The target is the translation elongation factor IF5A C-terminal domain-containing protein from Arabis alpina.

Target sequence: MGEVCYAGSDLLNRPVDGNNIGGLTNIDEDEMPLPKKAKDMAPRDLIIIWDRPCKVVRTELLPTGLISFRCMDIFNLRGVTRRLDPDHICEVPLVSRADYLCTGVCDEKDSVILESDDGITRDDIKMPPSIVLRMQILFGLRKGREVIVTLVSSMGLERIMNVTLHTTPEPDKQRL

Starting nanobody, numbered sequentially along the chain: EVQLVESGGGLVQAGGSLRLSCVASGIISSDYFTAWYRQPPGNERDWVATILDDDTALADSVKGRFTVSRDNAKNTLYLQMNSLEPEDTATYYCWDPEEKIWGQGTLVTVSS

In silico complex, binder last:
């Protein structure tokens, strides 16, 4: 029984704005993130909360002397709140980004088929839950557009967090 | 650079209709991909509608009441909202996922 991979899944079950993490900065390996005291953290900083990579949305000094952190998990986009002593040492996650060509989808696995610049393929990455990102992928593939996805990696997780559609260039005439 | 400007919001009674416009600068292609989102007071932005070429999609909460369309000659995206309910009260934004920009928003208030 052959594996079925195609576009056309119903992608509008639950609206999710998958672009809420716009502006996430990739930290290359030359700039390993250093821990920071809770009092030195600011909005837009990356922080590990409950073993999840998060972005600080805001901080608030409480009457108790603790700092309340309102954060957003960079993958599932859900809010996370934690209260920390100002001198608590916060861990900062390493977050990286890589672009891939999406050449197809596998409906059975709910995954995408990705190709790197050197032609190596992978099919282990799930379709993003964002309706907009799903529609960009599915419609781009159906219309023959070039579909570029941005894969965000942190703490052993990899997820598609951005999709770009390009007009497909004409084939190189010299190839045949 | 793309800039998005929403317009057409206002105060309307329940059961009424309103048409929102999103004008995009520098976009001429029929392949332009744009979406409508809304942010109810005190809540996060929710997806409403998307159009790419002739293909459209709508959130379940607005299916049968809203339609999305595009006029490429005017670089304008439209959201036609019919049978408005108080729950549709929100600031409506258009979103360009290619340029990763939001418009400034247009407020829609639906009174009972």

All structures and binding outcomes here come from computation, with nothing measured experimentally.

## Variant 1

In the binder, Leu52 of CDR2 rests on the target's Phe139, and Glu98 of CDR3 grazes the target's Gln136, Thr164 and Leu165. What does Leu52Phe/Glu98Leu do?

The variant is predicted to bind worse than the starting design, and its position on the target becomes uncertain. Added bulk at 52 or lost polarity at 98 could be responsible.

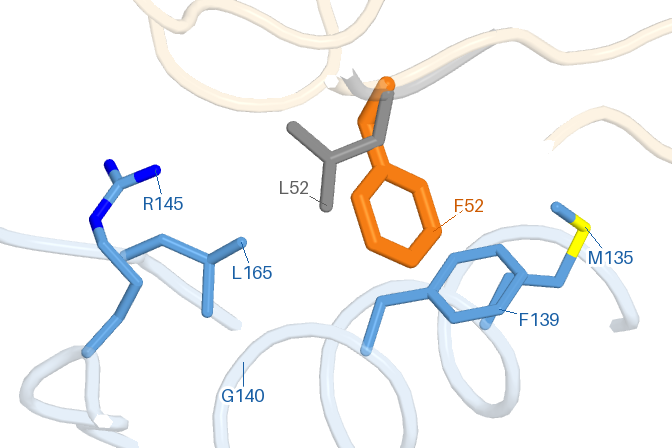
Leu52Phe on the earlier pose near target Met135, Phe139 and Arg145, with the old side chain gray, the new one orange and target residues blue. These views use one predicted model apiece and draw its polar contacts as dashes; the discussion ignores those that don't recur across predictions.

## Variant 2

The binder's Asp55, in CDR2, touches target Phe139, while its Lys100, in CDR3, hydrogen-bonds to target Asn162. How does Asp55Val/Lys100Tyr fare?

The pair is computed to be unfavorable, with no reliable binding geometry. Both mutations remove a charge from the interface, and either might account for the result.

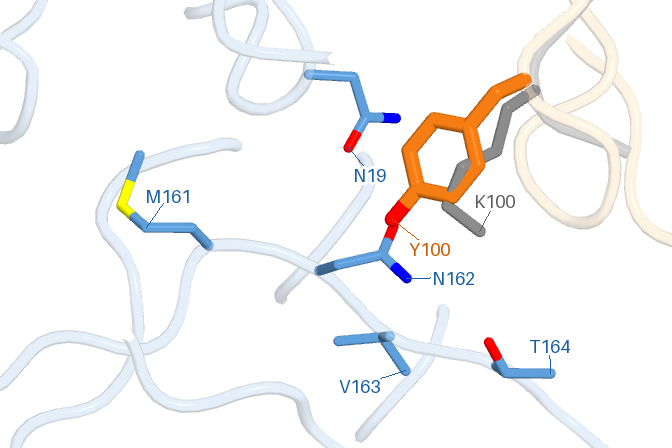
Lys100Tyr on the earlier pose, near target Asn162, Val163 and Thr164.

## Variant 3

Asp55Tyr/Glu98Tyr puts aromatic rings in place of the binder's acids beside target Phe139 and Leu165, respectively. Is that a good exchange?

Predicted binding is worse, and the complex cannot be modelled with confidence. A ring can stack against phenylalanine, but at least one of these sites may need a smaller or charged group.

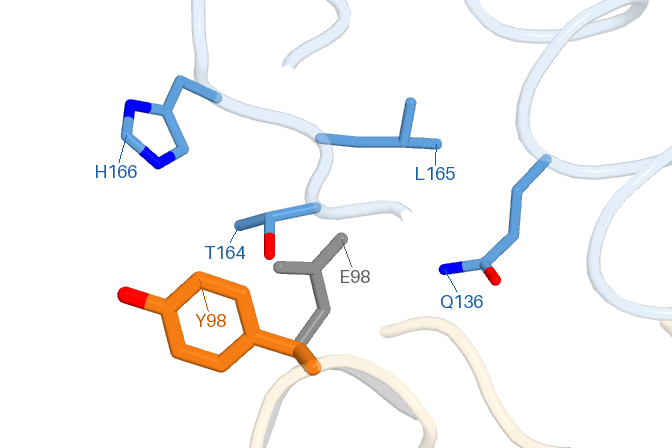
Glu98Tyr on the earlier pose, near target Gln136, Thr164 and Leu165.

## Variant 4

Thr50, in the binder's CDR2, lies against Met135 on a target helix. What follows from Thr50Arg?

This variant is predicted to bind worse and finds no dependable placement. A long, charged side chain probably fits poorly against this hydrophobic part of the helix.

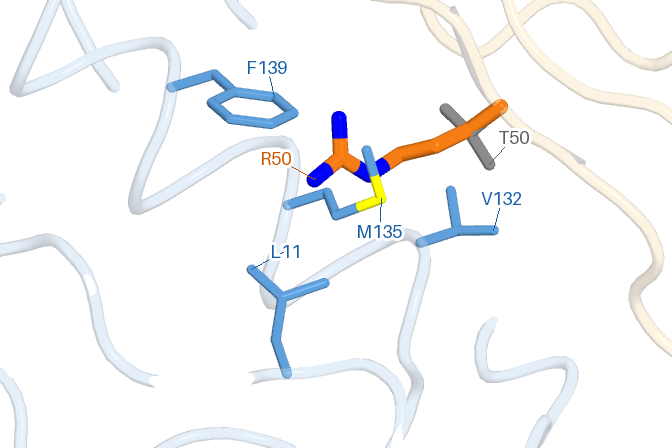
Thr50Arg on the earlier pose, near target Val132, Met135 and Phe139.

## Variant 5

Leu52Lys changes the binder's leucine that leans on target Phe139. How does lysine compare?

It is computed to be unfavorable, leaving the pose in doubt. Lysine likely covers the ring less well than branched leucine, and it brings a positive charge near target Arg145.

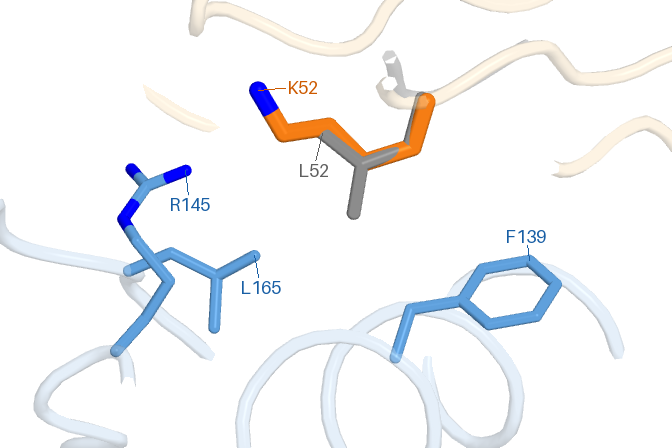
Leu52Lys on the earlier pose, near target Phe139, Arg145 and Leu165.

## Variant 6

Thr50Glu/Leu52Val alters the binder residues touching target Met135 and Phe139, respectively. Does predicted binding rise or fall?

It falls, and no trustworthy complex emerges. Glutamate may be costly to bury beside methionine, or valine may be too short to cover Phe139.

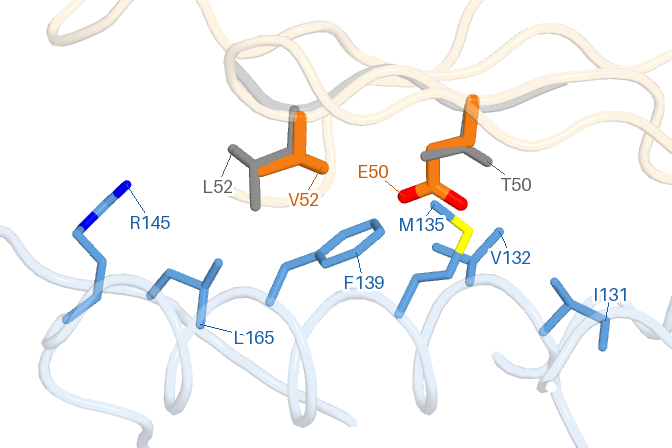
Thr50Glu/Leu52Val on the earlier pose, near target Val132, Met135 and Phe139.

## Variant 7

The binder's Thr50 meets target Met135, whereas Leu58, also in CDR2, has no lasting contact. What is the effect of Thr50Asn/Leu58Phe?

The variant is predicted to bind worse, with an uncertain pose. Asparagine lacks threonine's methyl group and may suit methionine less well, though Leu58Phe could contribute too.

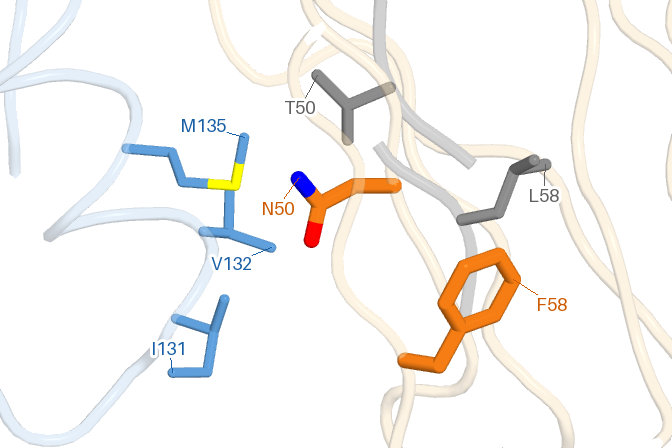
Thr50Asn/Leu58Phe, with target Ile131, Val132 and Met135.

## Variant 8

Neither Ile28 nor Tyr32, in the binder's CDR1, consistently touches the target. What happens with Ile28Thr/Tyr32Arg?

The variant is predicted to bind better and becomes the best design so far. The new residues make no steady contact either, but the pose shifts. The binder's Asp31 gains a backbone hydrogen bond to target Arg145, and its Phe33 reaches target Phe139. Binder Asp53 moves its salt bridge from target Lys143 to Arg145, while binder Ala57 leaves target Met135. The benefit is probably indirect, perhaps through the shape of CDR1, and cannot be assigned to either mutation alone.

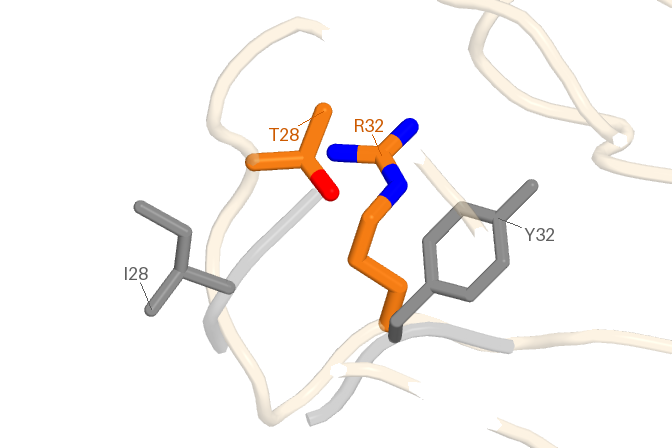
Ile28Thr/Tyr32Arg, with no target residue close enough to be drawn.

## Variant 9

The binder's Glu98 now touches Leu165, on a target strand, and hydrogen-bonds to its backbone. What does Glu98Asn do?

It is computed to be favorable and joins the best design so far. Asn98 keeps the backbone hydrogen bond and nestles against target Thr164. The binder's Phe33 reaches target Leu165 and its Leu52 reaches target Arg145, although binder Asp31 loses its backbone bond to Arg145. A short, neutral amide may pair with the strand without the cost of partly burying a charge.

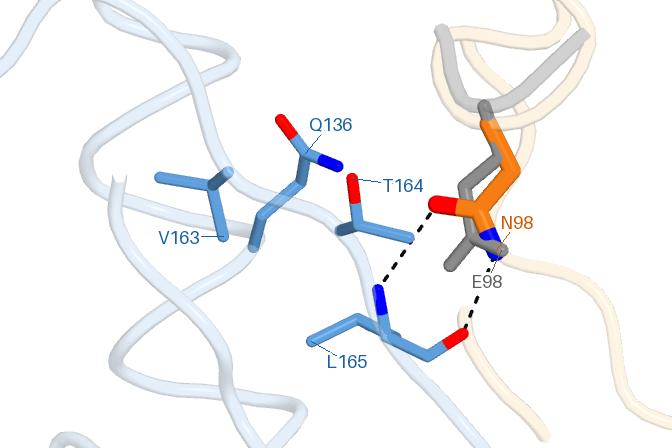
Glu98Asn, with the old binder on the new pose, near target Gln136, Thr164 and Leu165.

## Variant 10

The binder's Ile51, in CDR2, has no regular target contact, and its Lys100 now only brushes target Asn162. How does Ile51Phe/Lys100Trp turn out?

It is predicted to bind far worse, with no credible pose. Tryptophan may crowd the area around Asn162, or phenylalanine may disturb the nanobody's own packing.

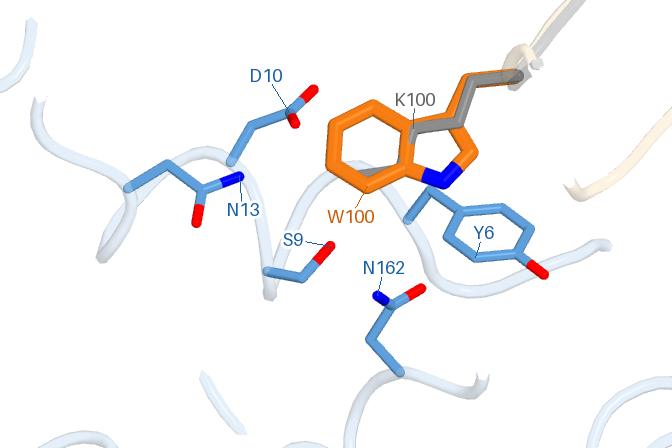
Lys100Trp on the earlier pose, near target Asp10, Asn13 and Asn162.

## Variant 11

The binder's Leu52 now sits against target Phe139, Lys143 and Arg145. How does Leu52Tyr compare?

The mutation is computed to be strongly unfavorable. Yet Tyr52 keeps those neighbors, reaches target Leu165 and hydrogen-bonds to Arg145. The pose shifts, bringing binder Trp47 and Ala57 onto target Met135 and taking binder Asp55 off target Lys143. The contacts do not readily explain so large a drop, though the ring may push CDR2 out of a better position.

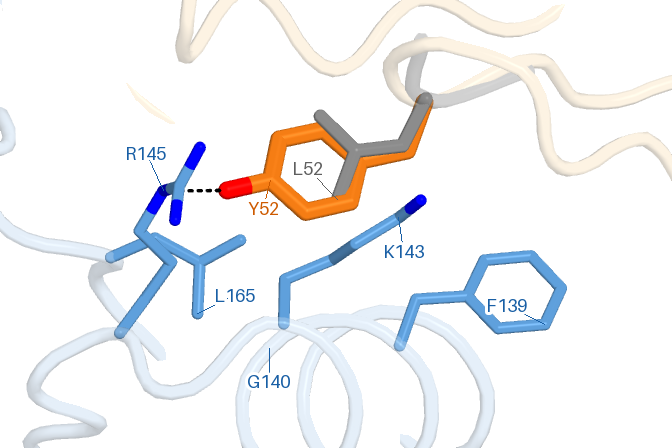
Leu52Tyr, with the old binder on the new pose, near target Phe139, Lys143, Arg145 and Leu165.

## Variant 12

Trp95, in the binder's CDR3, makes only glancing contact with target Val132. What comes of Trp95Ile?

The variant is predicted to bind worse. The pose shifts, and Ile95 lightly touches target Pro15 and Val132. These faint contacts explain little; the tryptophan may instead support neighboring binder residues.

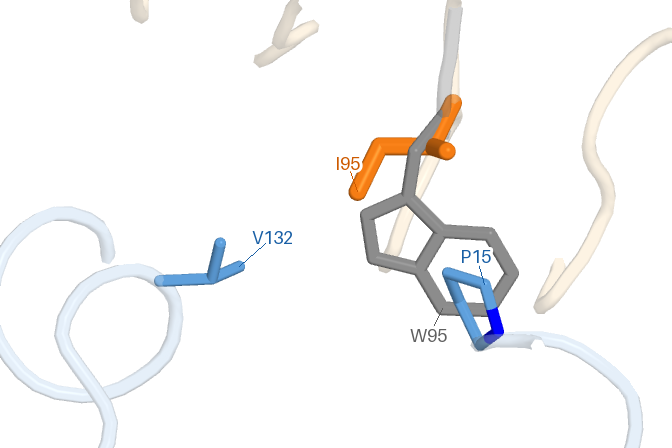
Trp95Ile, with the old binder on the new pose, near target Pro15 and Val132.

## Variant 13

The binder's Thr34, in CDR1, makes no steady target contact, while Asp53, in CDR2, forms a salt bridge with target Arg145. What does Thr34Ile/Asp53Glu bring?

This variant is predicted to bind better and takes over as the best design so far. Glu53 keeps the salt bridge and also lies against target Lys143. With a shift in pose, binder Asp31 regains its backbone hydrogen bond to Arg145. The longer acid may reach this basic patch more comfortably, but Ile34, which stays off the target, could help from within the binder.

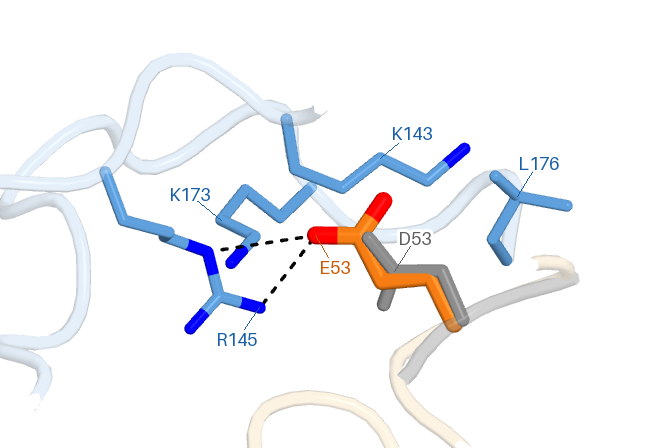
Asp53Glu, with the old binder on the new pose, near target Lys143 and Arg145.

## Variant 14

The binder's Leu58 still has no persistent contact with the target. What does Leu58His change?

Predicted binding is about the same, so the mutation is not kept. His58 also stays clear of the target, which probably explains the tolerance. The pose shifts and binder Trp102 meets target Pro15, without evident benefit.

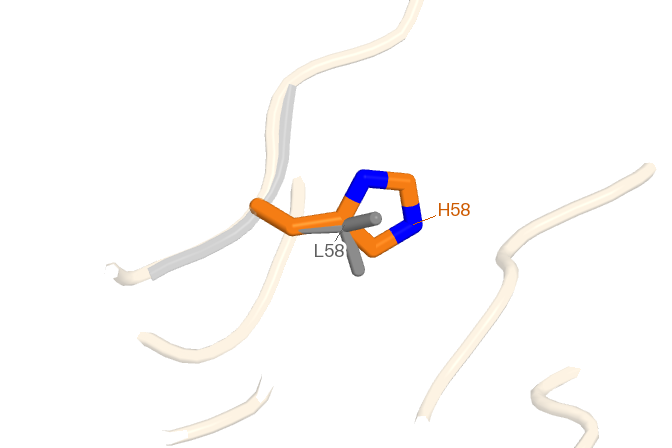
Leu58His, with the old binder on the new pose and no target residue close enough to be drawn.

## Variant 15

Leu58Met/Asn98Trp changes the same noncontacting binder leucine, along with the asparagine that touches target Thr164 and bonds to the Leu165 backbone. What is the result?

The variant is predicted to bind much worse. Met58 stays off the target, while Trp98 lies against target Gln136 and Leu165 without the hydrogen bond. As the pose shifts, binder Asp31 and Glu53 meet target Phe139, and binder Leu52 meets target Met135. However, binder Phe33 leaves Phe139 and Leu165, and Asp31 loses its backbone bond to target Arg145. Tryptophan is the likelier cause, since the variants with leucine or tyrosine at 98 also fare poorly, though none of these changes is tested alone.

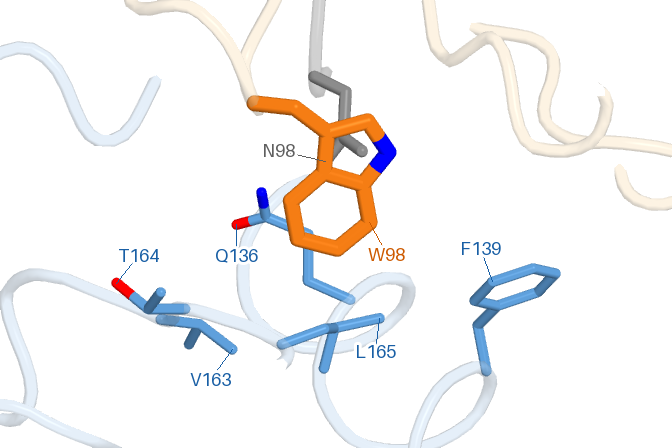
Asn98Trp, with target Gln136, Phe139, Thr164 and Leu165.

## Variant 16

The binder's Leu52 contacts target Phe139, Lys143 and Arg145, and Pro97, in CDR3, rests on target Val132 and Gln136. How does Leu52Phe/Pro97Leu fare?

The combination is computed to be highly unfavorable, and its placement is unreliable. Phenylalanine may be too bulky at 52, as tyrosine seems to be, and losing proline may loosen CDR3.

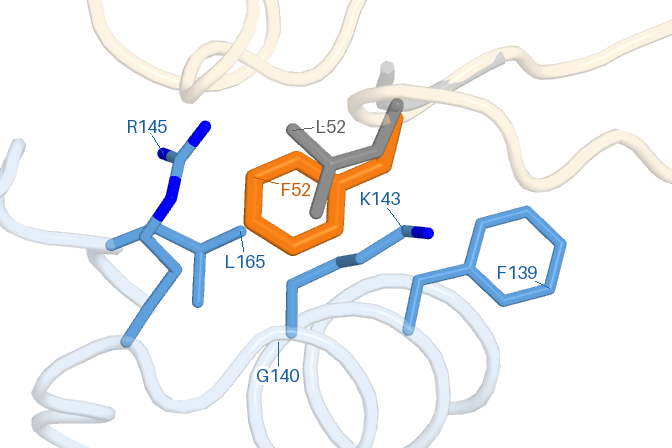
Leu52Phe on the earlier pose, near target Phe139, Lys143 and Arg145.

## Variant 17

The binder's Asp31, in CDR1, makes a backbone hydrogen bond to target Arg145 and touches target Thr167. Its Ala59, in CDR2, has no stable contact. What does Asp31Glu/Ala59Lys do?

It is computed to be roughly neutral and is not carried forward. Glu31 retains the backbone bond but leaves Thr167, and Lys59 stays off the target. A shift in pose brings binder Tyr37 and Trp102 to target Pro15. The bond at 31 probably depends little on side-chain length.

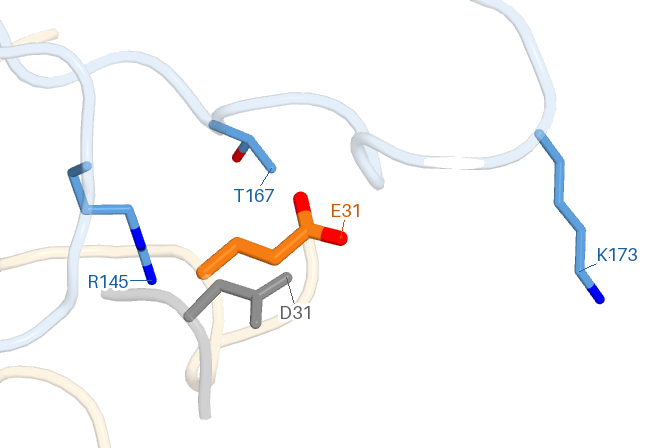
Asp31Glu, with target Arg145, Thr167 and Lys173.

## Variant 18

The binder's Thr50 now just skims target Val132, Met135 and Phe139. Its Asp55 lies against Phe139 and forms salt bridges with target Arg142 and Lys143. What follows from Thr50Val/Asp55Gly?

The variant is predicted to bind far worse and adopts a different pose. Val50 settles against Val132 and Met135, while Gly55 only grazes Met135. Losing the salt bridges is the likeliest explanation, although valine's share cannot be separated out.

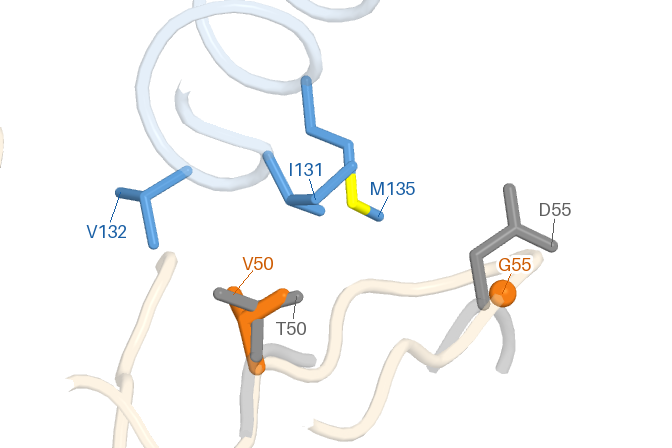
Thr50Val/Asp55Gly, with the old binder on the new pose, near target Ile131, Val132 and Met135.

## What the predictions favor

The best design overall is variant 13, which carries Ile28Thr/Tyr32Arg/Thr34Ile/Asp53Glu/Glu98Asn. It is predicted to bind far better than the starting design, and its interface is modelled with confidence.

Final sequence: EVQLVESGGGLVQAGGSLRLSCVASGITSSDRFIAWYRQPPGNERDWVATILEDDTALADSVKGRFTVSRDNAKNTLYLQMNSLEPEDTATYYCWDPNEKIWGQGTLVTVSS

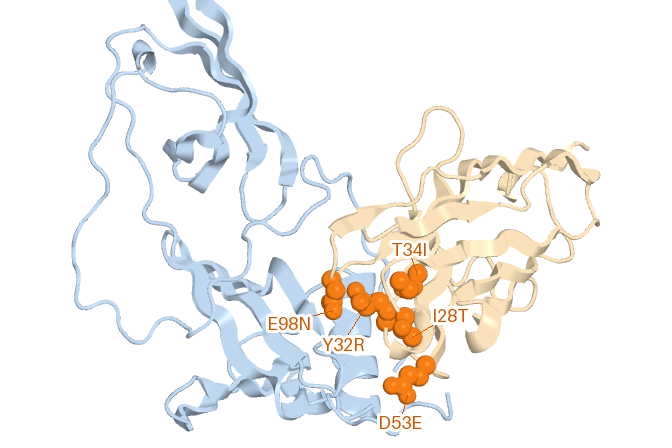
The whole final complex, with the target pale blue, the binder pale orange and side chains that differ from the start as orange spheres.

The predictions favor hydrophobic cover for the target helix bearing Ile131, Val132, Met135, Gln136 and Phe139. The binder's Phe33 is central, supported by Leu52, Ala57, Pro97 and the framework residues Tyr37 and Trp47. Position 52 appears to need a medium-sized aliphatic side chain, and threonine remains preferred at 50.

The target's basic Arg142, Lys143 and Arg145 are best met by acids in CDR2. Binder Glu53 pairs with Arg145, Asp54 with Lys143, and Asp55 with Arg142 and Lys143, while Asp31 of CDR1 adds a backbone bond to Arg145.

Along the target strand, the predictions favor hydrogen-bonding partners: a compact binder Asn98 for the Leu165 backbone, and Lys100 for Asn162. Noncontacting CDR1 positions may also help by shaping the loop.

The predictions argue against a charge at binder position 50, lysine or a ring at 52, and replacing Trp95 with isoleucine. On the weaker evidence of paired mutations, they also discourage removing the acid at 55, large hydrophobic side chains at 98 and aromatic ones at 100.